The surface covered by the binder lay on a cobalamin/iron-siderophore ABC transporter ATPase from Bacillota. It consisted mainly of short helices and the loops between them, with aromatic and aliphatic side chains interspersed among charged ones. All structures and binding outcomes described here were computational predictions, and none was measured experimentally.

Target sequence: MSVLVDDLTTCINQIPIARHISIDAREGEFIGIIGPNGSGKSTILKSIYRALPHQSGTISIADRDISTLSAKSLAKQMAVVSQEGALSFDFTVEEMVLMGRAPHKKWFDLDSQSDRDIVDHALMQVGLIDKRERGFATLSGGEKQRALIARAISQQAKILILDEPTNHLDIHHQLQVMDLAKSLQLTVISALHDLNIAATYCNRIYVVQDGQIVRSGTPEEVLTAEMLATVFQVNAEIEQHPKTGHIHITYLSAFPAH

Starting binder sequence: MNAFIRLLIIVIKKLIKIKRDDNNSDFNDIASAYIDKAFQILKDAIEKKGDDDDDEEFEEILRQVFRYVIFAFQQGFKDKEIDKIFDKQ

Backbone model:
Amino acid sequence: MSVLVDDLTTCINQIPIARHISIDAREGEFIGIIGPNGSGKSTILKSIYRALPHQSGTISIADRDISTLSAKSLAKQMAVVSQEGALSFDFTVEEMVLMGRAPHKKWFDLDSQSDRDIVDHALMQVGLIDKRERGFATLSGGEKQRALIARAISQQAKILILDEPTNHLDIHHQLQVMDLAKSLQLTVISALHDLNIAATYCNRIYVVQDGQIVRSGTPEEVLTAEMLATVFQVNAEIEQHPKTGHIHITYLSAFPAH
Amino acid sequence: MNAFIRLLIIVIKKLIKIKRDDNNSDFNDIASAYIDKAFQILKDAIEKKGDDDDDEEFEEILRQVFRYVIFAFQQGFKDKEIDKIFDKQ
Repeated sequence: MSVLVDDLTTCINQIPIARHISIDAREGEFIGIIGPNGSGKSTILKSIYRALPHQSGTISIADRDISTLSAKSLAKQMAVVSQEGALSFDFTVEEMVLMGRAPHKKWFDLDSQSDRDIVDHALMQVGLIDKRERGFATLSGGEKQRALIARAISQQAKILILDEPTNHLDIHHQLQVMDLAKSLQLTVISALHDLNIAATYCNRIYVVQDGQIVRSGTPEEVLTAEMLATVFQVNAEIEQHPKTGHIHITYLSAFPAH
Repeated sequence: MNAFIRLLIIVIKKLIKIKRDDNNSDFNDIASAYIDKAFQILKDAIEKKGDDDDDEEFEEILRQVFRYVIFAFQQGFKDKEIDKIFDKQ
């Protein structure tokens, strides 16, 4: 299932934060959005999953404008993993993942055996089945993210939005979360801070600066020393890793090696 | 409309107001505190009214409703859409 963002402008407090944004994600693509802090990445994502109203432009899923979809119909097609989605109060891991069944149910329907089976399968996929009765709040940050991915799996959506999914995680958990997300083979749009993570996992990357897309393409086309100097204001050496074949970025400090 | 539904609507509306405050860095903690308090008030009311089997089933229903309220909030439902959901009671 594809996503098309066409000439999107989103204002916050009447100030245009995202301006004339065009992004496409083909079925099964992993799309990365990168850029400096305050560039508008999160505003773009929040417009796509309708957490923020946009002022102009269109957002389409499989050629259908999302403005024509009910919230329930949209939630059957698109799942969101974000920091706001970690609200858990005293819910167990199983209860958090069961939330993903809501789009398929009436409000007061009890959980069915089919819902529990779907949730158990989702928990197995993310490696959390043995923790299903634990309080969600007791999980590590990496485990919380995997539980939210399990919720997205239980939702049975074709599109996955990841709003900074590796934020505040150590490298081990960052790779676990990204490997898991990639393994689902969904259409993915992800805002990412770590450019080496983006190089490893993304099919295509959009670079956002000052609310606009300034570069787009494959990691090889986008992650260049020139782009890093002009957009991120860092000097870097770019090479292709001999073992993996992925672009690798070495950031150059002001301090010489001894 | 009974006291439970009124409380749920109040909690939902407070969560929506909190979300509109983009400057609130403690949003998840504040929203969680409101939901926890609402749930505890309802749980205490159930326990005072008596039957353990009814209490367990009713608590499960309440937890299920709160799960779906939180999910609806996270999916960006507006006040009007949330009110419409509860008008079918």

The starting binder, an 89-residue helical miniprotein, had no reliably modelled position on the target. A script chose the mutations, and each trial was compared with the working design, the best sequence up to that point.

## Trial 1: F71M

F71M, in binder helix 3, was predicted to be deleterious. It exchanged a rigid aromatic ring for a flexible thioether chain. Neither sequence could be placed on the target with confidence, so contacts offered no explanation, and F71 was retained.

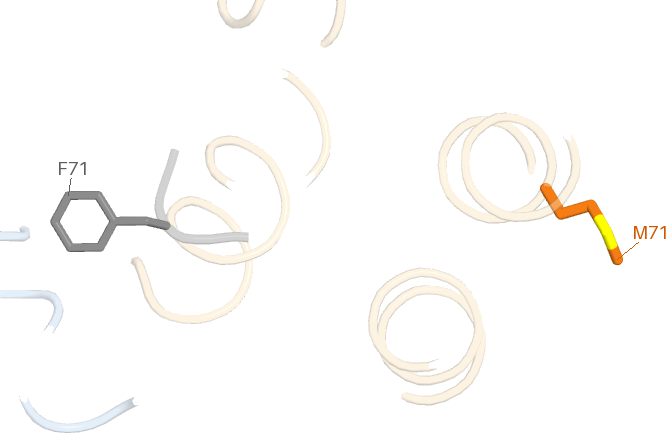
F71M with the old binder overlaid on the new pose, old side chain gray and new orange; target residues, blue in close-ups, are too distant to be drawn here. Throughout, dashed lines are the polar contacts of just the one model drawn; the discussion ignores those that don't recur across predictions.

## Trial 2: F66I and R67Y

The variant carrying F66I and R67Y underperformed in silico and was discarded. These neighboring changes in helix 3 removed a ring at one position and replaced a positive charge with a ring at the next. The binding mode remained uncertain, leaving the loss unexplained.

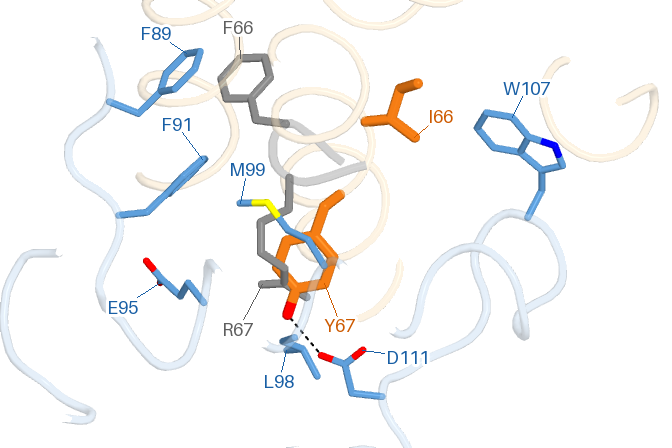
R67Y and F66I beside target residues including F89, F91, E95, M99 and D111.

## Trial 3: K19W and K80E

K19W in helix 1 and K80E in helix 4 were together predicted to boost binding. A defined pose emerged, with binder W19 resting against target L87 and binder E80 making no persistent contact. The broad indole plausibly covered the leucine better than a charged lysine could, although the mutations were not tested separately. Both entered the working design.

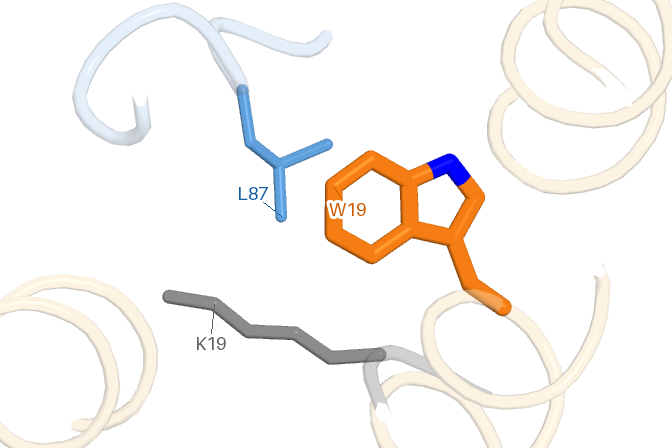
K19W near target L87, with the old binder overlaid on the new pose.

## Trial 4: R67T and I85L

Predicted binding diminished with R67T and I85L, and the pair was rejected. Binder R67, in helix 3, had lain against target F91 and M99 while forming salt bridges with E95 and D111. Binder I85, in helix 4, had hydrogen-bonded with target K72 through a backbone group. The variant lost its defined pose, perhaps because threonine had neither the reach nor the charge of arginine.

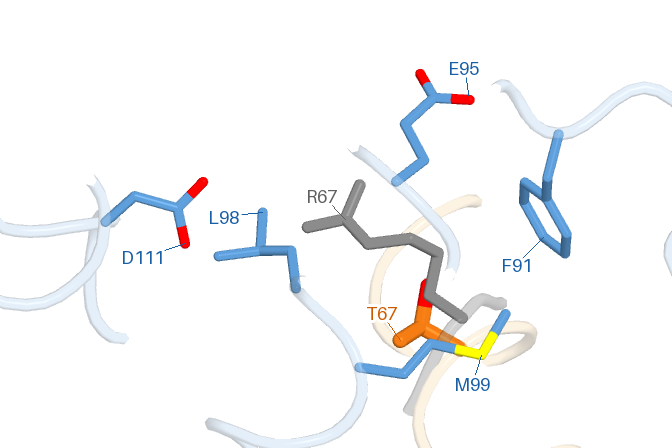
R67T among target F91, E95, L98, M99 and D111.

## Trial 5: S25P and S32D

The helix 2 mutations S25P and S32D were predicted to be neutral and were not kept. Binder position 25 had no lasting contact in either form, and S32 had only grazed target L87 and F89, a contact that D32 lacked. Target F89 gained binder I70 as a partner and lost D36, suggesting a small rearrangement with little net effect.

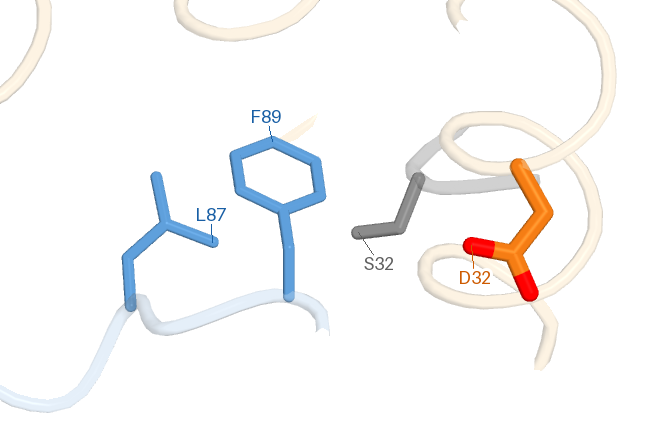
S32D near target L87 and F89.

## Trial 6: R63N and R67I

R63N with R67I, both in helix 3, was predicted to be strongly deleterious. Binder R63 had paired with target D90 and E95 and leaned on F91, alongside R67. With both arginines gone, no dependable pose remained. Shorter, uncharged side chains were probably a poor match for this acid-rimmed hydrophobic patch, and the working design stood.

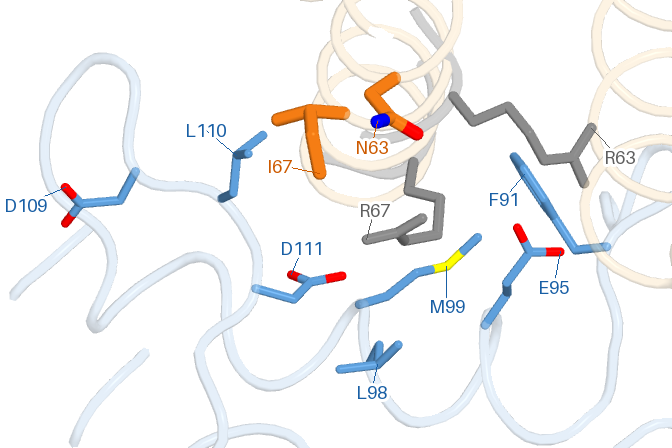
R67I and R63N near target F91, E95, M99 and D111, with the variant overlaid on the earlier design's pose.

## Trial 7: R67Y and F86I

Combining R67Y and F86I sharply diminished predicted binding, and neither was kept. Tyrosine could not reproduce the salt bridges of binder R67 with target E95 and D111, while F86I removed a helix 4 ring that had contacted target W107. Either change could have accounted for the loss of a defined pose.

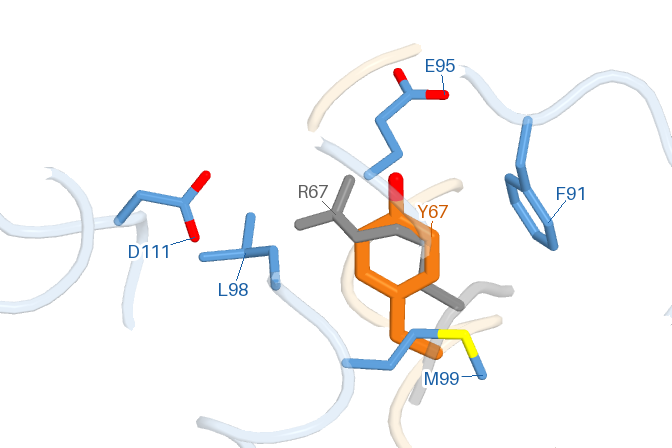
R67Y among target F91, E95, L98, M99 and D111.

## Trial 8: K88R

K88R, in the binder's terminal loop, left predicted binding essentially unchanged. Both long, cationic side chains lay against target W107, consistent with a conservative exchange. Elsewhere, binder I61 reached target F108 and binder D36 left target F89. The working design kept its lysine.

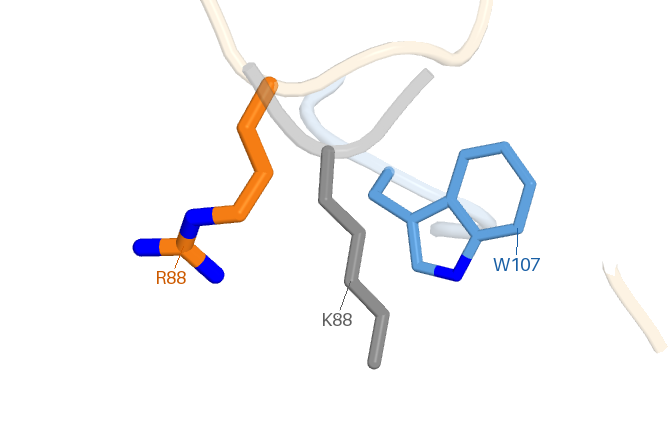
K88R beside target W107.

## Trial 9: F66D and E81A

The F66D and E81A variant underperformed by a wide margin in silico and was dropped. Binder F66 had only brushed target F91, whereas binder E81, in helix 4, had formed a salt bridge with target R50 and contacted A71. The pose became uncertain, possibly because a charge now sat near an aromatic patch, because the salt bridge was gone, or both.

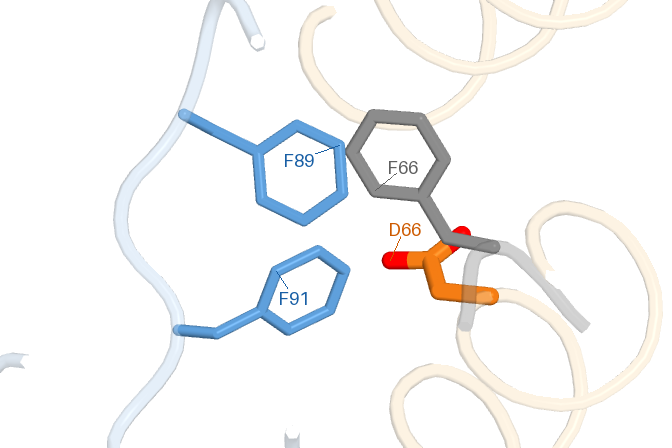
F66D near target F89 and F91.

## Trial 10: I70W and F86V

I70W and F86V were jointly predicted to be deleterious and were set aside. Binder I70, in helix 3, had nestled against target L87 and F91, and binder F86 against target W107. The variant could not be placed reliably. Tryptophan may have crowded the first site, and valine may have been too small for the second.

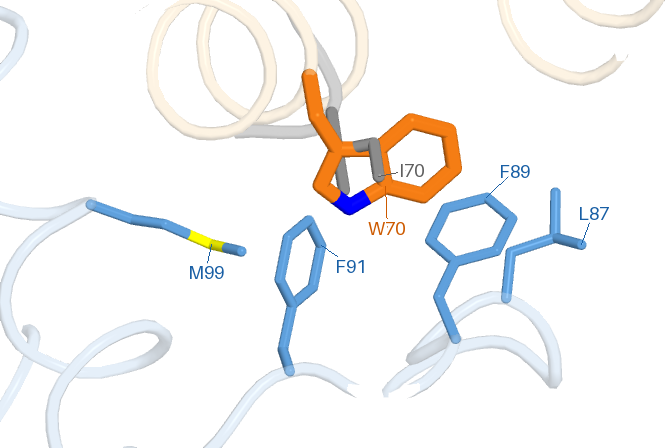
I70W among target L87, F89, F91 and M99.

## Trial 11: M1L and Y68L

M1L with Y68L performed about as well as the working design in silico and was not adopted. Binder M1 had touched target F108, but L1 found no regular partner. In helix 3, binder Y68 had contacted target M99, A102 and K105 and hydrogen-bonded to D111, whereas L68 met A102 and W107. Gains elsewhere, including a hydrogen bond from binder Q75 to target Q155, may have offset losses such as the salt bridge between binder R67 and target E95.

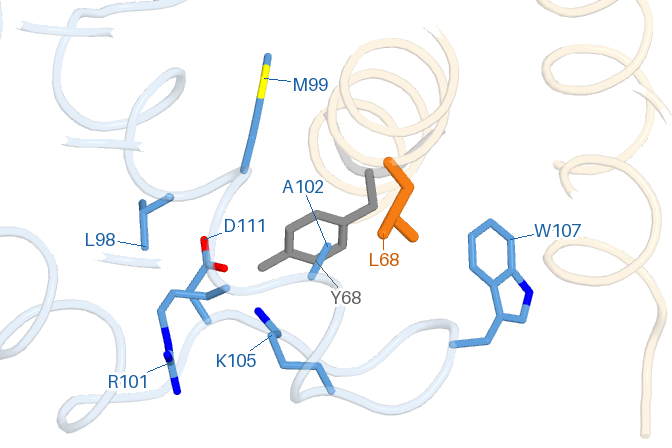
Y68L near target residues including M99, A102, K105, W107 and D111.

## Trial 12: Y68F and Q74H

Y68F and Q74H, both in helix 3, outperformed the working design in silico and were carried forward. Binder F68 gave up the hydrogen bond to target D111 and settled against A102, K106 and W107. As with leucine, the tyrosine hydroxyl appeared dispensable.

Binder H74 kept the glutamine's contact with target G85 and hydrogen bond to R151, and added hydrogen bonds to the backbone of E84 and L87. A rigid ring able to donate and accept hydrogen bonds plausibly suited this exposed backbone, though its contribution was not isolated.

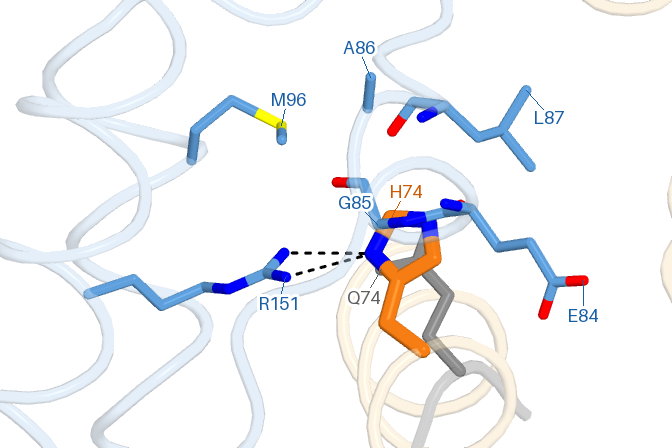
Q74H beside target E84, G85, A86, L87, M96 and R151.

## Trial 13: F66I and E81Q

The pairing of F66I and E81Q was predicted to diminish binding and was rejected. Binder F66 had by then been resting on target F89, whereas I66 contacted F91. Binder Q81 lost the salt bridge to target R50 and only skimmed R50 and A71. A new salt bridge from binder R20 to target E84 evidently did not compensate. As in trial 9, the costs of losing the ring and the charge could not be separated.

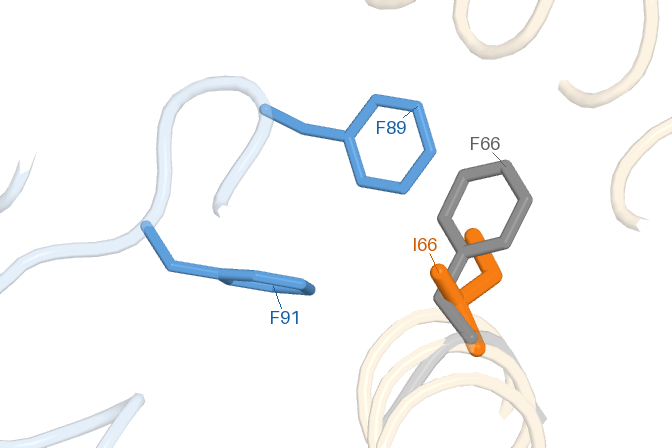
F66I near target F89 and F91.

## Trial 14: D36L and I70V

D36L with I70V was predicted to be strongly beneficial, and both joined the working design. Binder D36, in helix 2, had touched target F89 while sitting close to the like-charged D90. L36 made only marginal contact with D90, so any benefit probably came from relieving repulsion.

Binder V70 kept the isoleucine's contacts with target F91 and M99 and added F89, while binder N28 gained hydrogen bonds to the backbone of target A86, S88 and F89. A smaller residue at position 70 may have let the target loop seat more closely, consistent with the result for tryptophan.

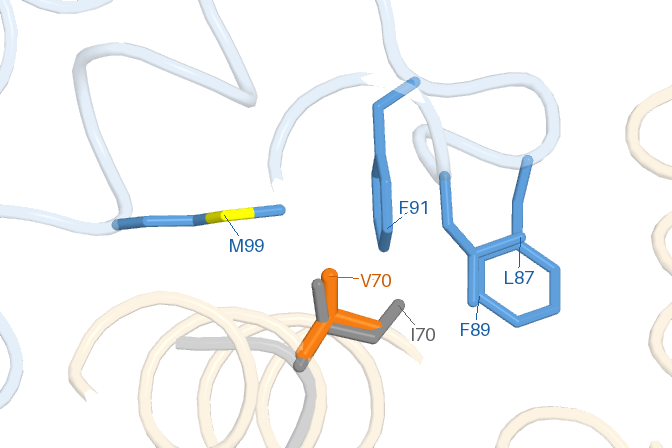
I70V among target L87, F89, F91 and M99.

## Trial 15: S25P and N28A

With S25P and N28A, the binder underperformed in silico, and the working design was unchanged. Binder position 25 again had no persistent partner. A28 lost the asparagine's backbone hydrogen bonds and its contact with target F89, and binder W19 left target A86. Because S25P had been tolerated in trial 5, removal of the amide was the likelier cause.

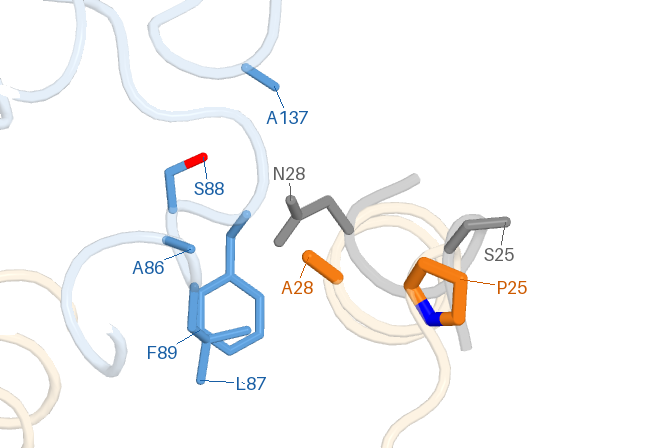
N28A and S25P near target A86, L87, S88, F89 and A137.

## Trial 16: Q89I

Q89I, at the binder's C-terminus, was predicted to be beneficial and was kept. The glutamine had lain against target K106, whereas the isoleucine contacted W107, whose indole probably favored a nonpolar partner. Elsewhere, binder S32 gained a hydrogen bond to the backbone of target F89 and binder H74 reached target M96, although binder N28 lost its bond to target A86.

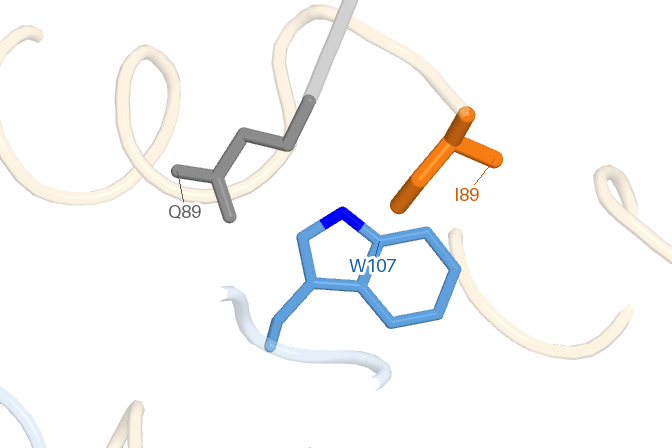
Q89I beside target W107, with the old binder overlaid on the new pose.

## Final design and target preferences

The best design carried K19W, D36L, Y68F, I70V, Q74H, K80E and Q89I. It far outperformed the starting binder in silico and had a confidently modelled interface.

Final binder sequence: MNAFIRLLIIVIKKLIKIWRDDNNSDFNDIASAYILKAFQILKDAIEKKGDDDDDEEFEEILRQVFRFVVFAFHQGFKDEEIDKIFDKI

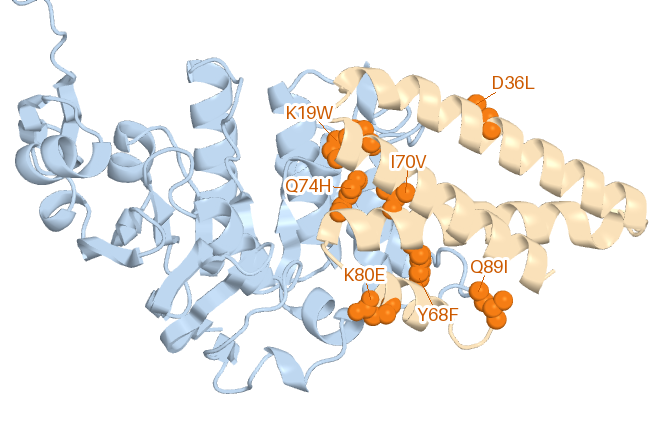
The final complex, with the target pale blue, the binder pale orange and side chains that differ from the start as orange spheres.

The predictions favored hydrophobic coverage centered on binder helix 3. Binder F66 and a compact V70 covered target F89 and F91, W19 and F73 covered L87, and F71 sat against M99, A102 and P103. Target W107 drew nonpolar partners, including binder F68, F86 and I89.

Around these patches, the predictions favored complementary charges and hydrogen bonds. Binder R63 paired with target D90 and E95, binder R67 with target D111, and binder E81 with target R50. The amide of binder N28 and the imidazole of H74 suited the exposed backbone between target E84 and F89.

The computed outcomes argued against an acid at binder position 36, near target D90, and against a bulky ring at position 70. They also disfavored removing the charges at binder positions 63, 67 and 81, the amide at 28, or the rings at 66, 71 and 86. Most of these preferences were inferred from paired mutations and remained tentative for any single position.